The target is a CoA-binding domain protein from Clostridia.

Target sequence: MDSKTIEAALGFKNWAVVGATPNKQKYGYMVFKKLKKKGYNVFAINPLYDEIENNKVYKTLLDLERKVDCVSMVIAPERGKIYIEQAAIVGAKYVWFQPGAESNELIELCKKNSIIPIYNACVLVALNHKNNF

Starting minibinder: DRIRRRIVREFLAEIYRGPISKEDQAKLLRRARERLRREVPGISEKMIELIVRVFRQILDELEEERDANS

Every structure and every change in binding described here is predicted, not measured.

The first trial is F55L, in the binder's helix 3. With this edit, the starting design is predicted to be outperformed as a binder. F55 only grazes target L62, leucine holds no steady contact, and binder L12 loses its packing against target D63, so the contacts don't explain the gain. The F55L variant becomes the working design.

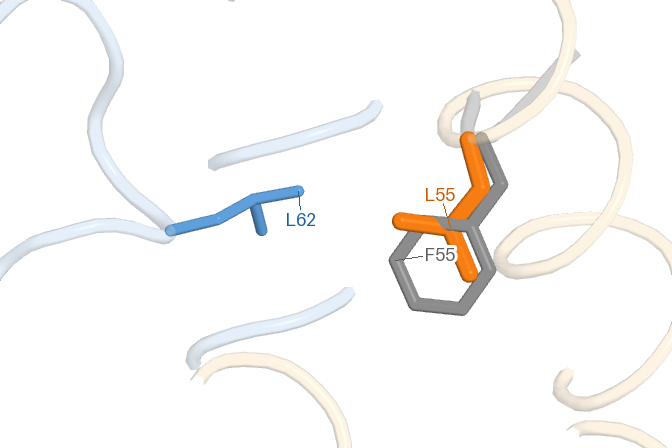
F55L beside target L62, with the old side chain in gray, the new one in orange and the target in blue. Here and below, any dashes link polar atoms that lie close in one sampled model; the text goes by what most predictions agree on, which may be fewer bonds.

Next comes R4K, in helix 1. Predicted binding after the edit is about the same. Lysine makes the same hydrogen bond to the backbone of target I89 that arginine does, which suggests that either long, flexible donor will serve. The working design keeps R4.

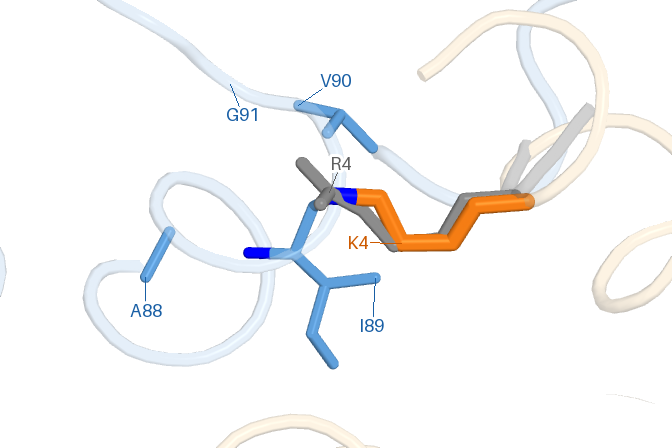
R4K beside target A88, I89, V90 and G91.

If the binder takes V8K and R9L, both in helix 1, the complex is expected to form far less readily. In the working design, V8 rests against target L62 and R9 lies along target E65, but the variant cannot be placed on the target with confidence. Pushing a charge against a leucine is a plausible cause, though the two edits are not separated. Both are dropped.

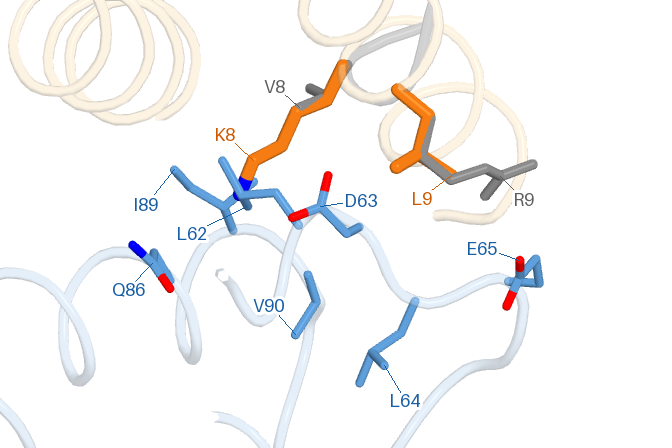
V8K and R9L, laid onto the working design's pose, near target L62, D63, E65, Q86 and I89.

After R53Y and E61I, in helix 3, the predicted affinity is far lower. Binder R53 forms a salt bridge with target E85, whereas tyrosine leans on E85 and hydrogen-bonds to target K81. Position 61 only brushes target I82 with either side chain. Elsewhere, binder L12 regains target D63, while binder D1 loses a salt bridge to target K67. The missing charge pairs may be the cost, but E61I could also contribute. Neither edit is kept.

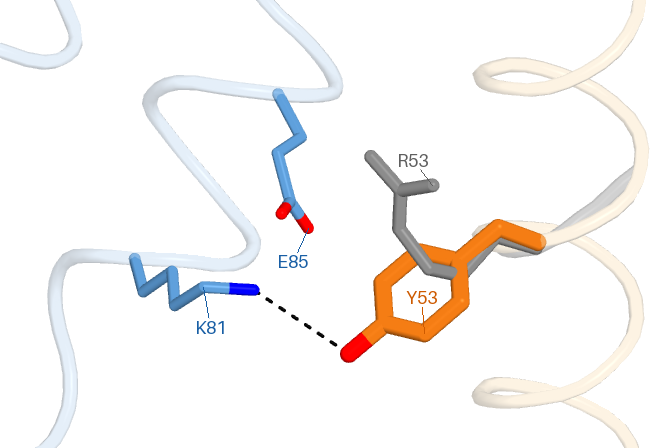
R53Y beside target K81 and E85.

If R4Y in helix 1 and L50T in helix 3 go ahead, the working design is predicted to remain the better binder, so it stays. Tyrosine keeps the backbone hydrogen bond to target I89 and adds packing there, and threonine still meets target E85 and I89. Binder R5 gains hydrogen bonds to the backbone of target L64 and R66, but both it and binder D1 let go of target K67. Perhaps the smaller, more polar threonine covers I89 less well, although the shifts in helix 1 could matter as much.

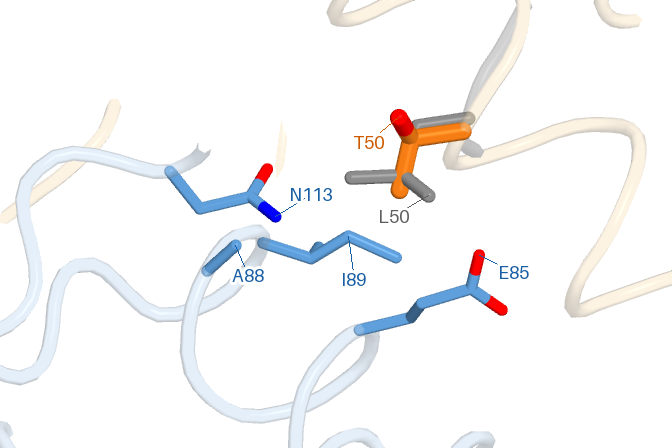
L50T among target E85, A88, I89 and N113.

The next trial pairs R30E in helix 2 with L59Q in helix 3. Modelled binding after these edits is stronger. Neither position touches the target steadily, before or after, so the contacts offer no explanation. An effect on the binder's overall charge or its fold is possible. Both edits enter the working design.

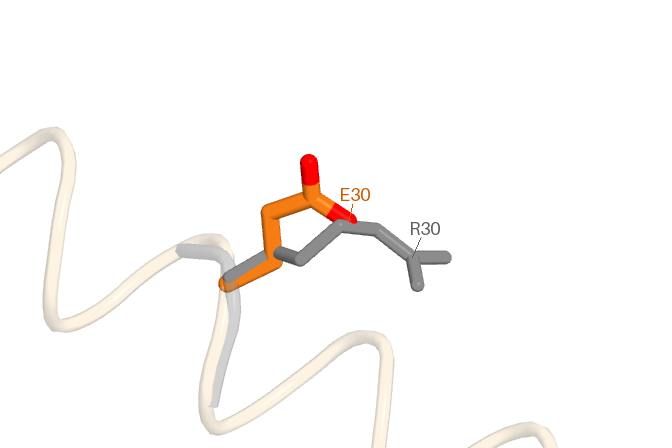
R30E, with no target residue close enough to be drawn.

With V8E and Y16M in helix 1, the complex is predicted to form far less readily, and the pair is discarded. No reliable binding arrangement emerges for the variant. Methionine cannot reproduce the hydrogen bond from Y16 to target D63, and glutamate puts a charge where valine meets target L62. Together with the V8K trial, this suggests that position 8 dislikes charge of either sign, though neither trial isolates it.

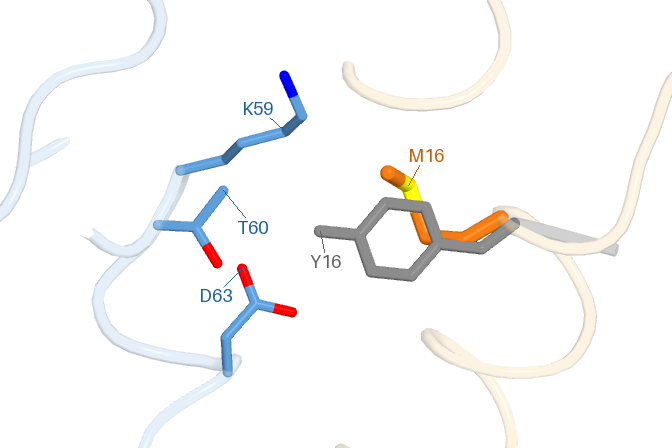
Y16M, laid onto the working design's pose, beside target K59, T60 and D63.

After V54F and Q57E, in helix 3, the computed affinity is far lower. Binder V54 sits against target I89 and Q57 against target I82, and once they are replaced the binder's placement becomes uncertain. The phenyl ring may be too bulky for the space, or the carboxylate may be unwelcome beside an isoleucine. The working design is unchanged.

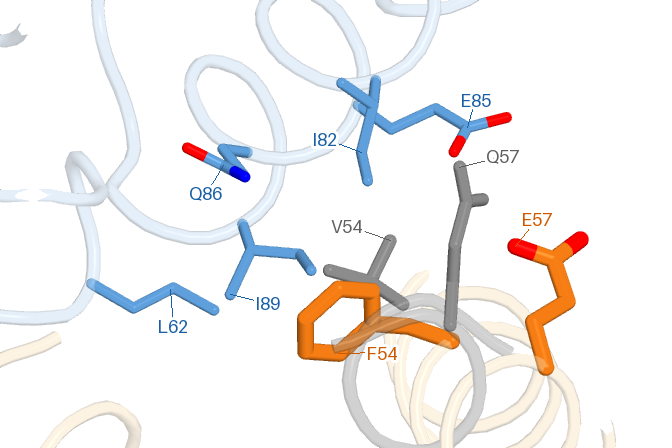
V54F and Q57E near target L62, I82, E85, Q86 and I89.

If R4I and L50N are made, the working design is expected to be by far the better binder. Isoleucine has no side-chain donor, so the hydrogen bond to the backbone of target I89 gives way to a glancing touch. Asparagine loses leucine's hold on target E85 and I89. Binder M47 also leaves I89, and R5 leaves target K67 and V90, while binder I58 picks up target T60. The grip around I89 appears to loosen from both helices, and the edits are set aside.

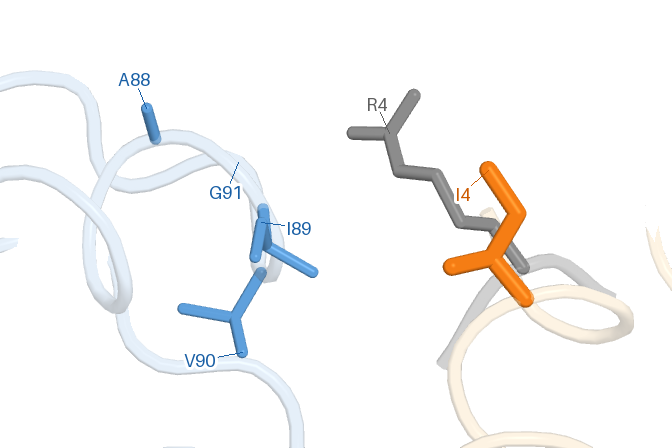
R4I beside target A88, I89, V90 and G91.

Then comes E61A alone, in helix 3. Predicted binding after this edit is far weaker. Neither glutamate nor alanine has a steady target contact here, so the interface doesn't account for the loss. E61 may act through longer-range electrostatics or within the binder, and its removal may also have hurt the earlier R53Y and E61I pair. E61 stays.

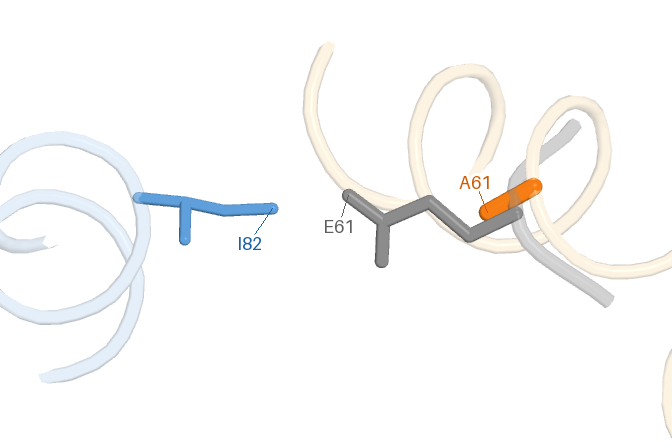
E61A near target I82.

If the binder undergoes Y16K in helix 1 and I51V in helix 3, the complex is predicted to form more readily. Tyrosine's hydrogen bond and packing with target D63 are replaced by a salt bridge from lysine, while valine still meets target I89 as isoleucine did. The new charge pair is an attractive explanation, but the smaller side chain at 51 may share the credit. Both edits are carried forward.

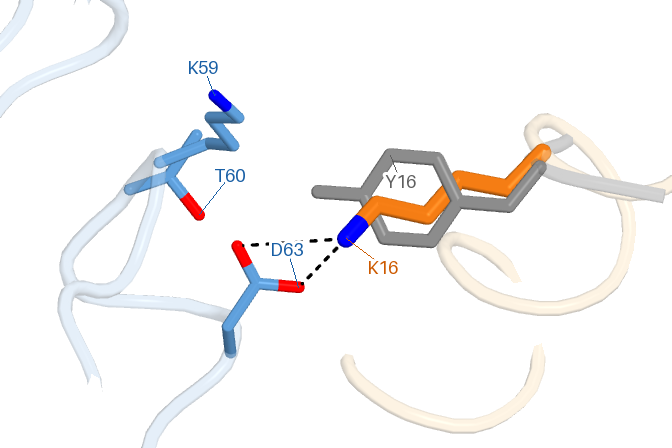
Y16K beside target K59, T60 and D63.

After A32V in helix 2 and R53K in helix 3, the modelled affinity is about the same. Position 32 has no lasting contact with the target. Lysine preserves the salt bridge to target E85, and its closeness to the like-charged target K81 brings no evident net penalty. The edits are not adopted.

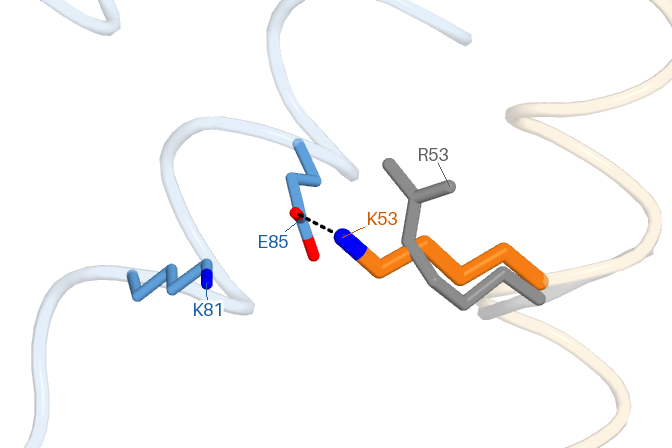
R53K beside target K81 and E85.

If D1Y at the N-terminus and R9W in helix 1 go ahead, the working design is predicted to bind far better than the variant. D1 only skims target K67, V90 and G91, whereas tyrosine settles against K67. Tryptophan lies on target E65 as arginine did. Binder R5, however, trades its packing on K67 and V90 for a hydrogen bond to the backbone of target L64. That shift, or the loss of positive charge beside E65, could explain the drop. Neither edit is retained.

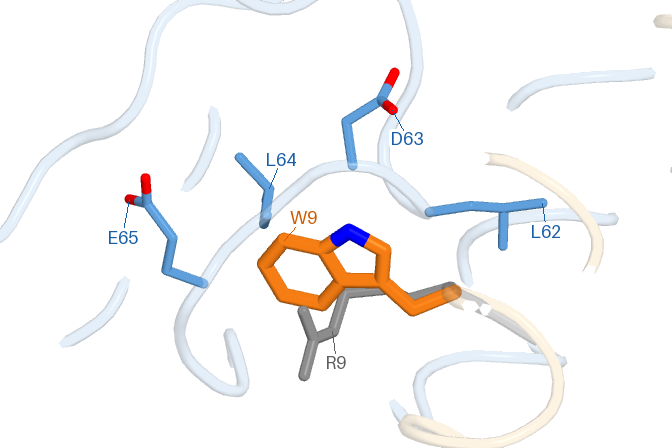
R9W beside target L62, D63, L64 and E65.

Another trial combines R2E, in helix 1, with R53K. Computed binding is essentially unchanged. Position 2 makes no steady contact either way, and K53 again pairs with target E85 close to target K81. Binder V54 loses its contact with E85 at no apparent cost. The working design stands.

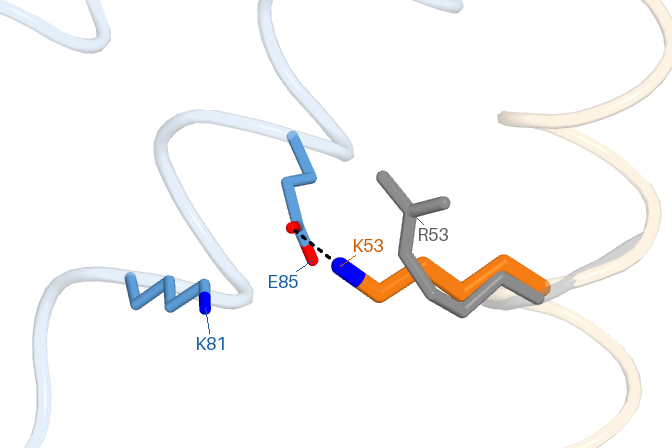
R53K with target K81 and E85.

With I48V and R53K, both in helix 3, the complex is expected to form about as readily. Neither side chain at 48 engages the target, K53 keeps the bridge to target E85 near K81, and binder V54 again slips off E85. Lysine thus looks an adequate substitute at 53 in several settings, but these edits are not taken up.

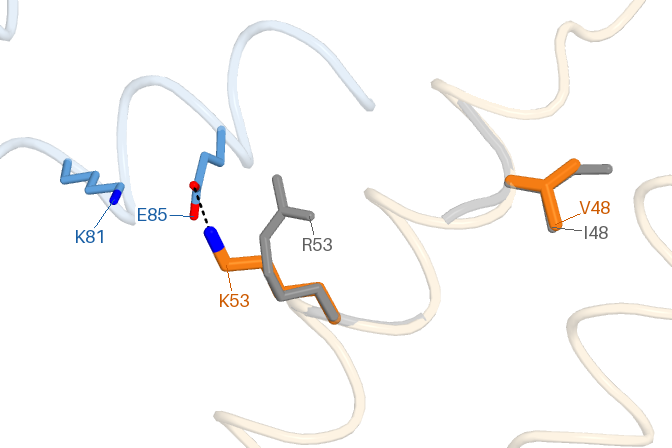
R53K and I48V, shown with target K81 and E85.

After I3Q in helix 1 and E34V in helix 2, the predicted affinity is much the same. Neither position has a steady target contact before or after, which fits the neutral result. The working design keeps I3 and E34.

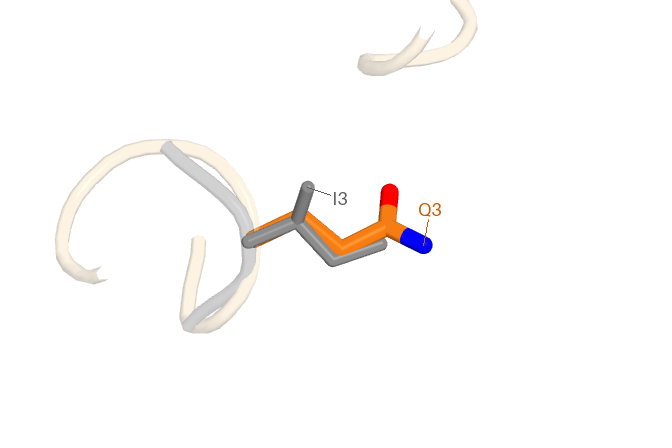
I3Q, with no target residue near enough to be drawn.

If R5Y is made in helix 1, the working design is predicted to remain much the better binder. Arginine lies across target K67 and V90, while tyrosine keeps V90, gives up K67 and hydrogen-bonds to the backbone of target L64. Further backbone hydrogen bonds appear, from binder R4 to target A88 and from binder R9 to target L62 and D63, and binder V54 loses target E85. The extra bonds apparently cannot make up for arginine's reach or charge, so R5 stays.

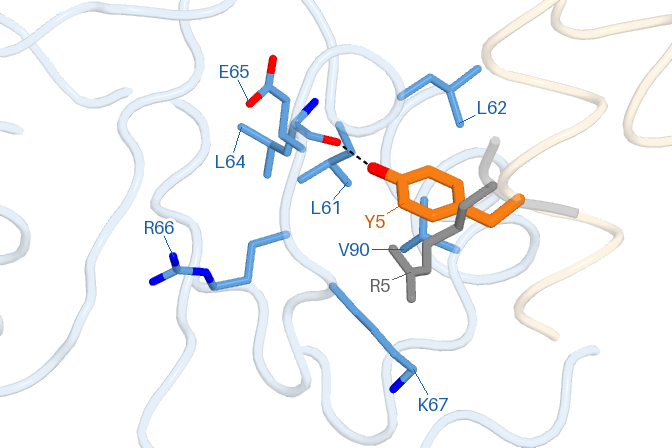
R5Y among target L62, L64, E65, R66, K67 and V90.

The best design carries Y16K, R30E, I51V, F55L and L59Q. It is predicted to bind far better than the start, and its interface is modelled with confidence.

Final sequence: DRIRRRIVREFLAEIKRGPISKEDQAKLLERARERLRREVPGISEKMIELVVRVLRQIQDELEEERDANS

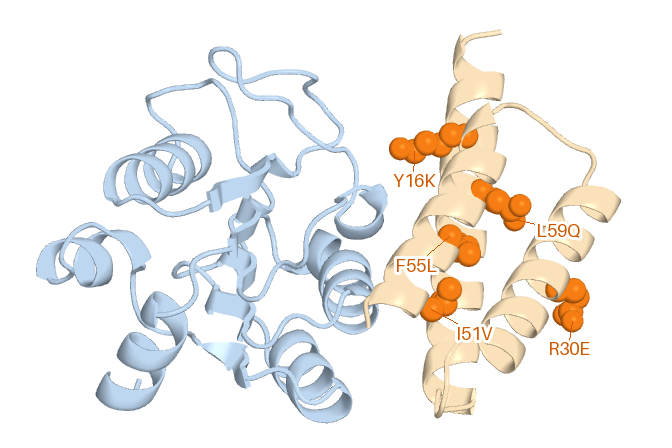
The final complex, with the target in pale blue, the binder in pale orange and the side chains that differ from the start as orange spheres.

The predictions favor a binder that covers target L62 and I89 with aliphatic side chains and a methionine: V8 and L12 from helix 1, and M47, L50, V51 and V54 from helix 3, with Q57 alongside on target I82. Around this patch they favor long, basic side chains. Binder K16 pairs with target D63, and arginine or lysine at 53 pairs with target E85. Arginine or lysine at 4 reaches the backbone of target I89, and K46 that of target K112, while R5 lies over target K67 and V90, and R9 along target E65.

The clearest things to avoid are tyrosine at binder position 5 and alanine at 61, even though E61 makes no steady contact. Paired edits also argue, less directly, against charge at 8, small polar residues at 50, and aromatic residues at 9, 53 or 54. More hydrogen bonds do not guarantee better predicted binding, and positions off the interface can move it in either direction.